A histidine on one of the target's helices lies between a run of loops and the edge of a beta sheet, and the binder in this study reaches across all three. The target is a bacterial acyl-CoA thioesterase of the YbgC/FadM family, and the binder is a 73-residue miniprotein.

Target sequence: MKSKLGQRPEFWNDMTESLLFRFPVTVYYEDTDITGVVYHANYLKYCERARSEILGAERLYQIHQQENLSFVVYRAEMNFRRGAVLGDRLEVQTQPTLTSPYRVQFLQNIVRSSDQQTLVKALIELVCIKQEKPVPVPDWIQEHLPPSD

Starting binder: QDYEATVILEGGQVKLFALALEIGKEISEERIDMNKERNFRKAAELITPLHKMKKNGASDEEIKAFIRKAFNQ

In silico complex, binder last:
Amino acid sequence: MKSKLGQRPEFWNDMTESLLFRFPVTVYYEDTDITGVVYHANYLKYCERARSEILGAERLYQIHQQENLSFVVYRAEMNFRRGAVLGDRLEVQTQPTLTSPYRVQFLQNIVRSSDQQTLVKALIELVCIKQEKPVPVPDWIQEHLPPSD
Amino acid sequence: QDYEATVILEGGQVKLFALALEIGKEISEERIDMNKERNFRKAAELITPLHKMKKNGASDEEIKAFIRKAFNQ
Repeated sequence: MKSKLGQRPEFWNDMTESLLFRFPVTVYYEDTDITGVVYHANYLKYCERARSEILGAERLYQIHQQENLSFVVYRAEMNFRRGAVLGDRLEVQTQPTLTSPYRVQFLQNIVRSSDQQTLVKALIELVCIKQEKPVPVPDWIQEHLPPSD
Repeated sequence: QDYEATVILEGGQVKLFALALEIGKEISEERIDMNKERNFRKAAELITPLHKMKKNGASDEEIKAFIRKAFNQ
């Protein structure tokens, strides 16, 4: 891939509805800047929370404490298309894919419920690590992911 | 306002980008001069120099000071 700013592969448009995880977000006053729109940094937080739910947020702390295992961002590509405003209801739609034994790719769209506009598209790659070394993604996480084809 | 902006980030750059965005927001709001497109562009332009600074051992405070200086222009 030789893309820089401006040109992107179309794989972001290929989400499969039956494989999607959905995470609801309501925009509150604290999410907006003085112009009334959601500030860019908050979209990153919405995406991260959605990924944490898929990985098993309630168990992530446990496996870190017991096995020193965690997920870290390897690469993130984000496209910001349109802003959300105070009171908007959003949905982070995520399709996870196990792209290697060690890495999970997350295709994420943030969609506004009222008009179905896609506000943000993201491609996030995480790597599973233990003691600073890549390790295979745990089986119980893989069981929640759609098969890679 | 419809606009398109894209950023590509490697591992340690995500947190640096987020930090630059947050500091840019703080400064813009203090000055009552919010332009989210400008702030995004400035934060994105800072990723490479910030990453280099961090690799060279810059402290968190040095990183933040560099960002503030960039946004106060």

That histidine is the target's H40. The binder's first strand pairs with the target's sheet between Y74 and R81, while its first two helices meet H40 and the nearby loop from D33 to Y39. Every structure and outcome here is computed, with a predicted interface deciding each comparison and no experiment behind it.

Each trial makes two swaps in the running best, and both are dropped unless the variant comes out ahead. Swaps always refer to the binder.

What happens with G11I/F40N? The binder's G11, in the loop after its strand, forms a backbone hydrogen bond with the target's Y74. Its F40, on the second helix, rests against the target's H40 and F80.

Prediction: The variant scores far below the start, with no reliable pose. Isoleucine may crowd a turn suited to glycine, and asparagine gives up a broad nonpolar surface. Either could be responsible.

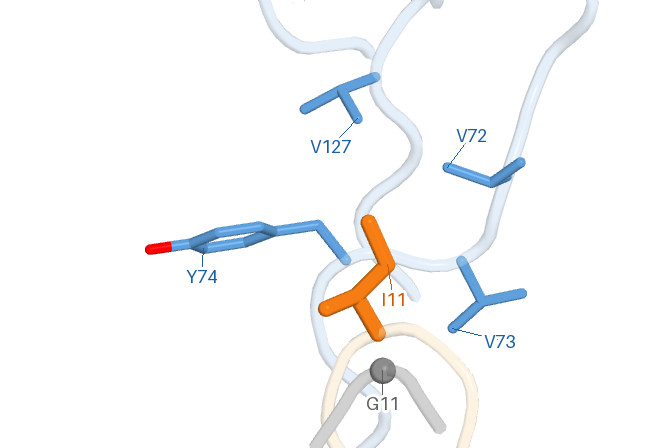
G11I near the target's V73 and Y74, with the old side chain in gray, the new one in orange and target residues in blue. The close-ups each come from a single predicted structure, whose polar contacts are dashed; only those that persist from model to model count as bonds in the text.

How does F17I/L21T fare? Both sit on the binder's first helix, where F17 grazes the target's L44 and L21 lies against the target's H40 and A41.

Prediction: It comes out behind, and the model cannot place it with confidence. Both new residues are smaller and branch close to the backbone, which may weaken the helix and its packing.

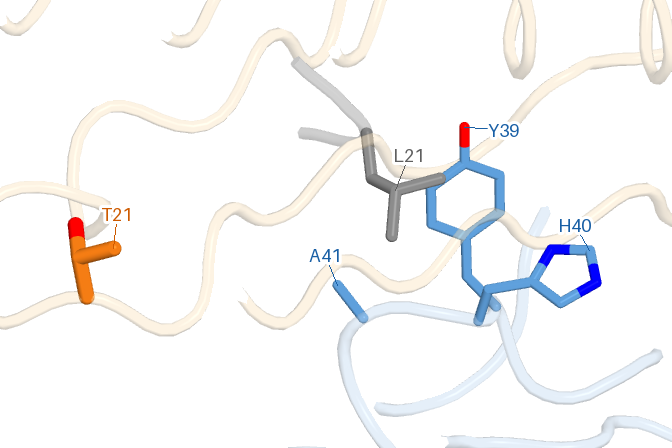
L21T, overlaid on the earlier design's pose, beside the target's Y39, H40 and A41.

What about G11A/F17Y? These swaps add a methyl group at the glycine bonded to the target's Y74 and a hydroxyl to the ring near the target's L44.

Prediction: This pair falls far behind, again without a dependable pose. The turn may have no room for even a small side chain, though the tyrosine could also be at fault.

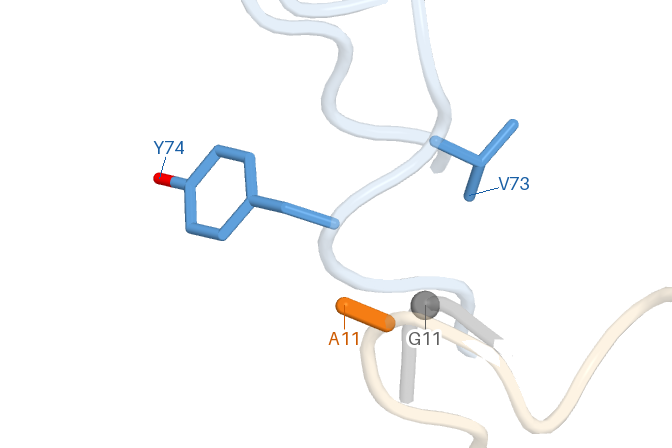
G11A next to the target's V73 and Y74.

Where does L9Q/F40Y land? The binder's L9 pairs through its backbone with the target's A76, and its F40 contacts the target's H40 and F80.

Prediction: It lands far below the start, and no convincing complex emerges. Both swaps add polar groups, which may be costly to bury where the binder's strand and helix meet the target.

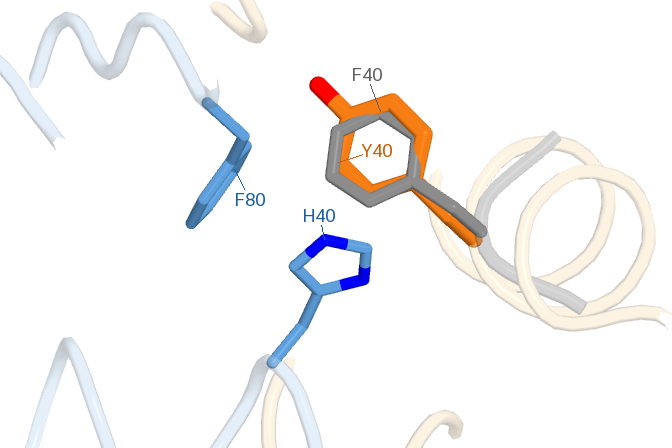
F40Y with the target's H40 and F80.

What does A5W/K36R do? A5, on the binder's strand, makes a backbone hydrogen bond with the target's F80. K36, on the second helix, leans on the target's V37.

Prediction: The variant scores above the start and becomes the running best. W5 keeps the backbone bond and reaches the target's H40. R36 forms a salt bridge with the target's D33, hydrogen bonds to T35 and lies against V37, Y39 and H40. The binder's N39 also gains a hydrogen bond to the target's Y39. Arginine's broad, charged tip seems well suited to this loop, but the tryptophan may contribute too.

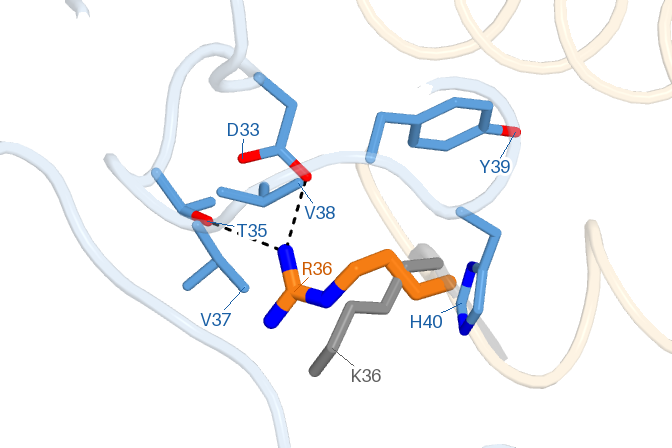
K36R among the target's D33, T35, V37, Y39 and H40.

How does E22N/R36H compare? E22, on the binder's first helix, touches the target's A41, and R36 holds the contacts just described.

Prediction: It finishes far behind the running best, with its position on the target uncertain. Histidine is shorter than arginine and mostly uncharged, so it probably cannot replace the salt bridge. The loss of glutamate's charge may also matter.

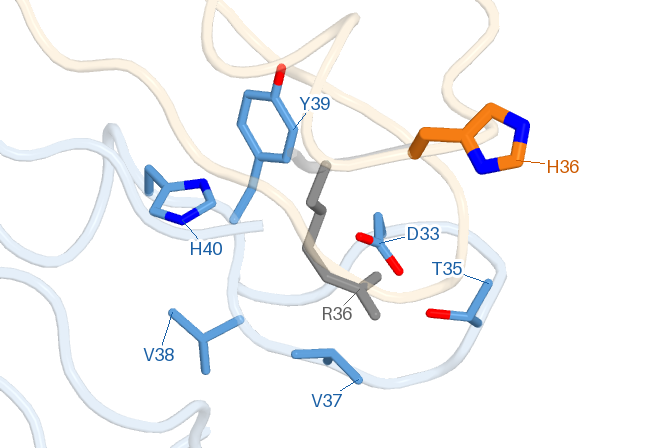
R36H, overlaid on the earlier design's pose, near the target's D33, T35, V37, Y39 and H40.

What comes of A18N/K25R? On the binder's first helix, A18 only brushes the target's A41 and L44. K25 lies along the target's D33 and Y39, with a backbone hydrogen bond to the latter.

Prediction: The pair scores below the running best. N18 remains at the fringe, while R25 keeps its hold on Y39 but loses D33. Lysine may fit this spot better despite carrying the same charge.

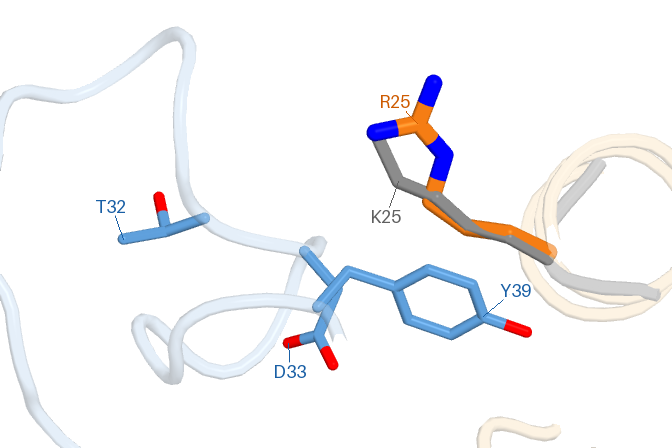
K25R beside the target's T32, D33 and Y39.

And A18S/F40L? This changes the same lightly touching alanine and puts leucine in place of the binder's ring against the target's H40 and F80.

Prediction: The design drops far behind, and its pose shifts. S18 makes no lasting contact, L40 settles on the target's L44 and A76, and the backbone bond from the binder's G11 to the target's Y74 disappears. The ring may help set the binder's position in a way that leucine cannot.

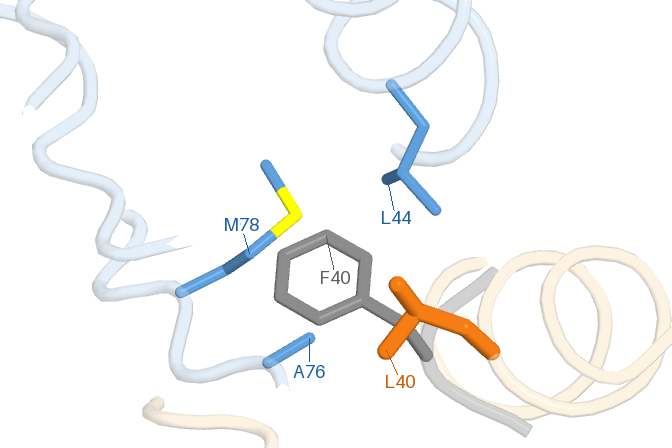
F40L with the target's L44, A76 and M78, the old binder overlaid on the new pose.

What happens with A18V/L21R? The binder's A18 sits at the edge of the target's A41 and L44. Its L21 covers the target's H40 and A41 and makes a backbone hydrogen bond to Y39.

Prediction: This scores far below the running best and yields no trustworthy pose. A long, charged arginine probably suits this snug spot poorly, and valine may strain the helix.

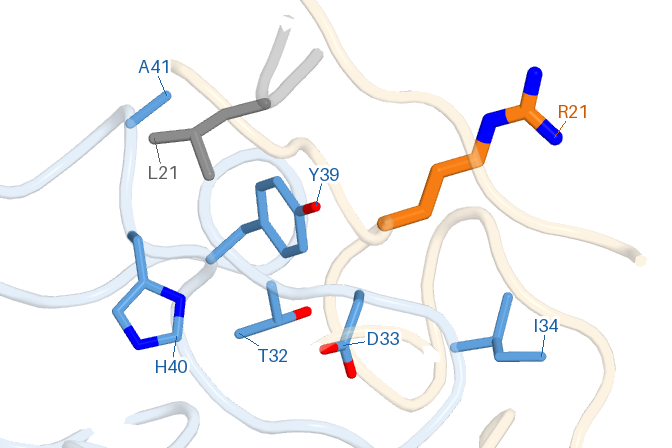
L21R, overlaid on the earlier design's pose, near the target's D33, Y39, H40 and A41.

How does W5A/Q13E turn out? The first swap restores alanine where tryptophan touches the target's H40 and pairs with F80. Q13, early in the binder's first helix, has no regular partner on the target.

Prediction: It comes out ahead, and both swaps carry forward. A5 keeps the backbone bond, and E13 forms a salt bridge with the target's K4. The binder's strand also engages the target's N-terminal stretch: E4 trades its salt bridge with the target's R81 for one with R8, T6 pairs with the target's G6, and V7 meets K4. The added charge may attract this basic segment, or removing tryptophan may make room for it.

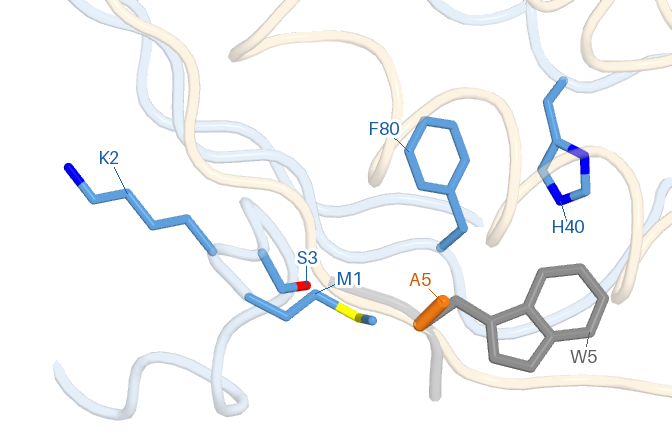
W5A with the target's M1, K2, S3, H40 and F80.

What does E4D/E29P bring? E4, just before the binder's strand, bridges to the target's R8 and hydrogen bonds to N79. E29, late in the first helix, rests on the target's I34 and bonds to its backbone.

Prediction: The result is far below the running best. D4 keeps both interactions, but P29 loses hold of I34, and the binder's L21 and K25 lose their backbone bonds to the target's Y39. Proline may distort the helix as well as removing a hydrogen bond.

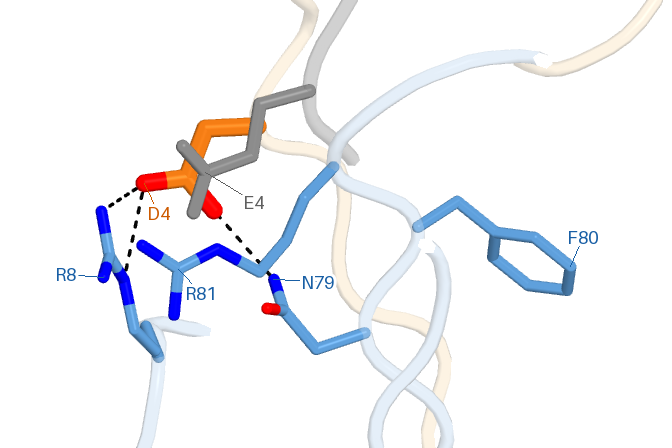
E4D near the target's R8, N79, F80 and R81.

Where does K25R/E29I finish? The binder's K25 contacts the target's D33 and Y39, and its E29 contacts the target's I34.

Prediction: It ends up behind. R25 retains only its packing on Y39, and I29 finds no steady partner. Arginine again gives up D33, and isoleucine has no side-chain group that could replace glutamate's hydrogen bond, so both may contribute.

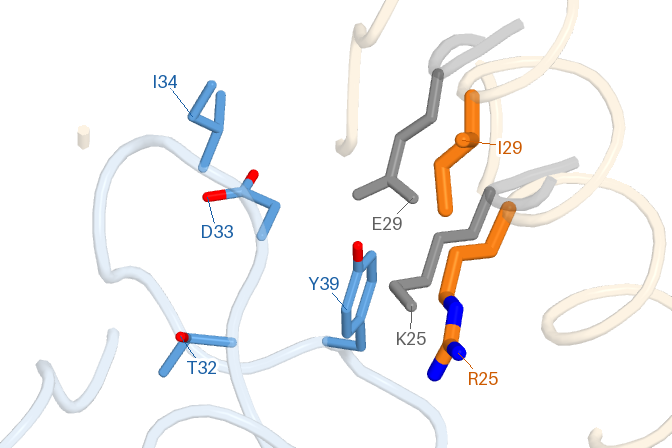
K25R and E29I alongside the target's T32, D33, I34 and Y39.

What about L9F/N39I? The binder's L9 pairs with the target's A76, and its N39, on the second helix, hydrogen bonds to the target's Y39.

Prediction: The variant scores far below the running best. F9 keeps the pairing and adds contact with the target's A76 and M78, but I39 hardly reaches Y39. The binder's T6 and V7 also lose their contacts with the target's G6, Q7 and K4. Extra nonpolar contact apparently does not make up for these losses.

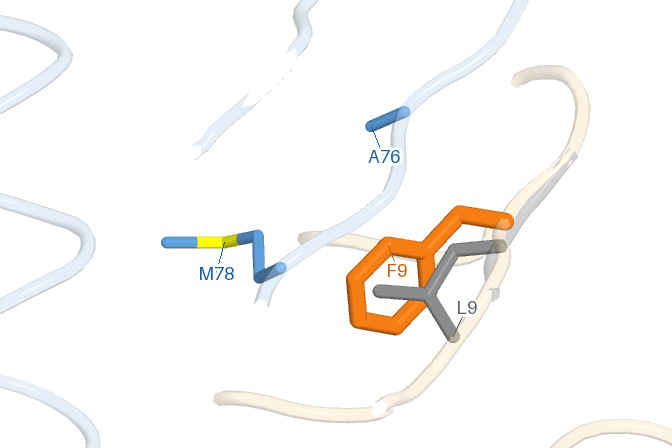
L9F with the target's A76 and M78.

How does Y3F/I32G fare? Y3, in the binder's opening loop, now only skims the target's H40, F80 and R81. I32, in the loop between the first two helices, has no consistent target contact.

Prediction: This pair comes out ahead and becomes the running best. F3 settles against the target's H40, and the binder's R36 regains contact there, although its D2 loses a salt bridge with the target's R82. Removing the hydroxyl may let the ring sit closer. G32 still has no partner, so any benefit from it would be indirect, perhaps through a more flexible loop.

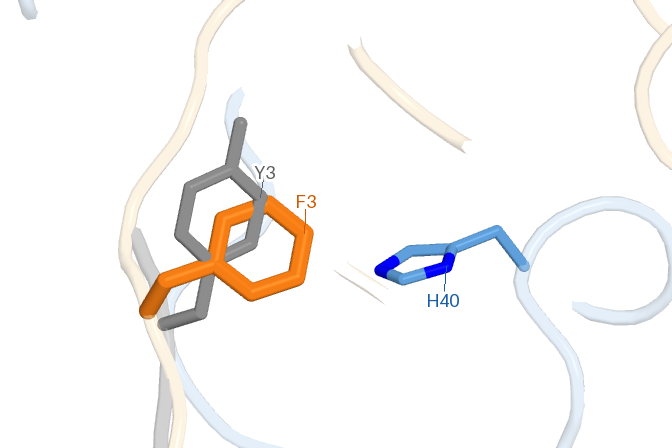
Y3F beside the target's H40.

What comes of A5D/F40W? The binder's A5 pairs with the target's F80, and its F40 now touches the target's L5 as well as H40 and F80.

Prediction: The design falls far behind. Both new residues keep those contacts, but the binder's F3 leaves H40 and its E4 loses the bond to the target's N79. A larger ring may crowd the cluster, or aspartate's charge may be unwelcome beside it.

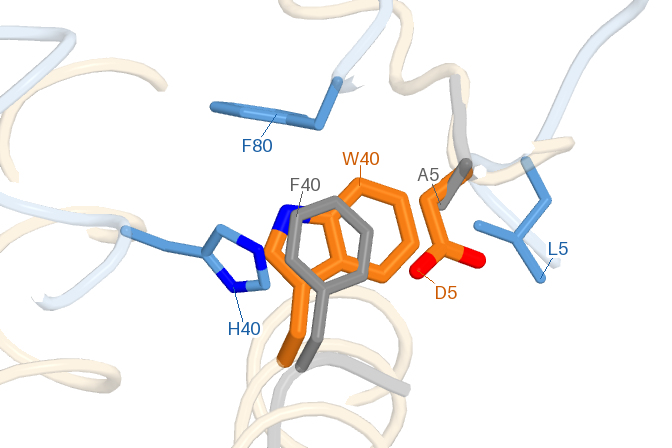
F40W and A5D with the target's L5, H40 and F80.

How does E4D/R36H compare? The binder's E4 reaches the target's R8, N79 and R81. Its R36 engages the target's D33, T35, V37, Y39 and H40.

Prediction: It scores far below the running best. Of those partners, D4 keeps only N79. H36 stays on the loop, but has a hydrogen bond to D33 in place of the salt bridge, no longer bonds to T35 and misses H40. Shorter reach is a plausible problem at both positions.

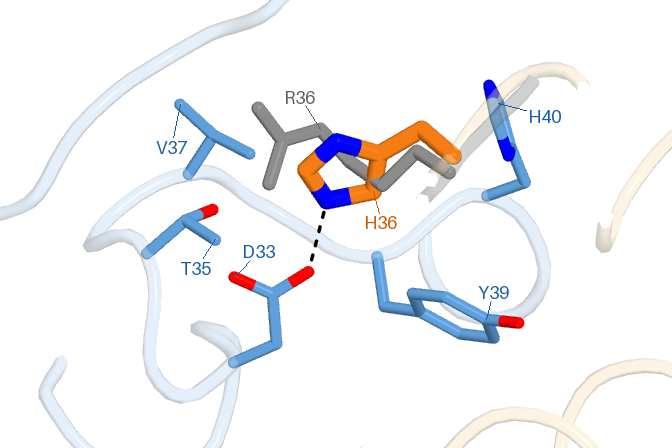
R36H among the target's D33, T35, V37, Y39 and H40.

What does F3S/T48W do? The binder's F3 lies against the target's H40, and T48, on its second helix, touches the target's M1.

Prediction: The variant comes out behind. S3 only grazes the target's F80, the binder's R36 also slips off H40, and W48 lies on the target's K2 and K4. Contact with those lysines probably does not offset the reduced cover over the histidine.

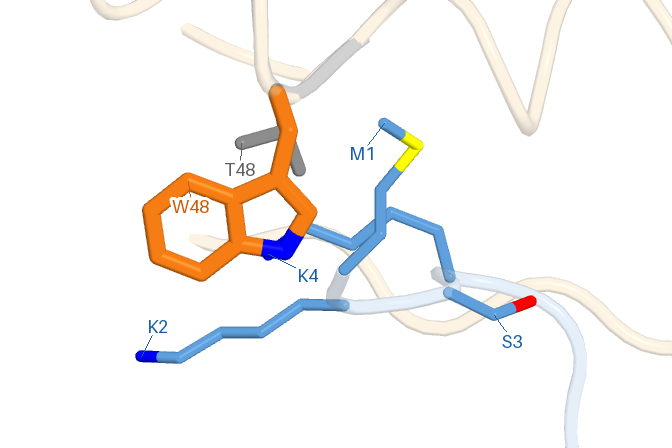
T48W near the target's M1, K2, S3 and K4.

The overall best design carries Y3F/Q13E/I32G/K36R. It scores far above the start, and its interface is predicted with confidence.

Final binder: QDFEATVILEGGEVKLFALALEIGKEISEERGDMNRERNFRKAAELITPLHKMKKNGASDEEIKAFIRKAFNQ

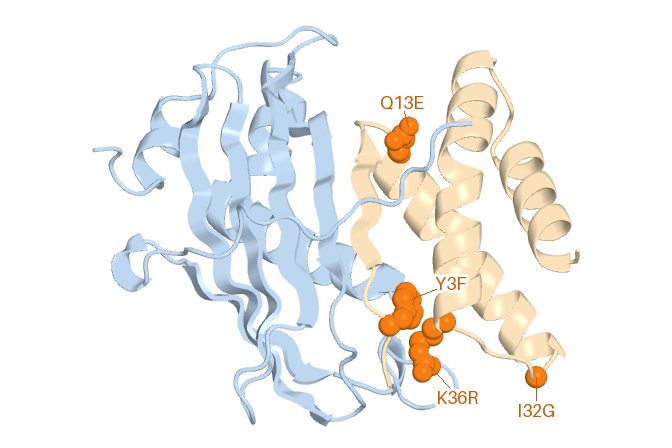
The whole final complex, with the target in pale blue, the binder in pale orange and side chains that differ from the start as orange spheres.

What does this target want from a binder? Because the swaps came in pairs, the role of any one residue is an inference. The predictions favor a strand that pairs with the target's F80, M78 and A76, with alanine at binder position 5 and leucine at 9, followed by glycine at 11 beside the target's Y74. They favor surrounding the target's H40 with the binder's F3, L21 and F40. Every variant that replaced F40 fell far behind, even with another aromatic residue.

Along the target's loop from D33 to Y39, the favored binder residues are arginine at 36, lysine at 25, glutamate at 29 and asparagine at 39. Glutamates at 4, 13 and 22 complement the target's R8, K4 and K45.

The predictions argue against adding a side chain at 11, putting polar groups at 9 or 21, placing proline in the first helix, and shortening E4 or R36. They also give little support for bulk alone: the tryptophan at 5 proves dispensable, and variants with larger rings at 9, 40 or 48 all score lower.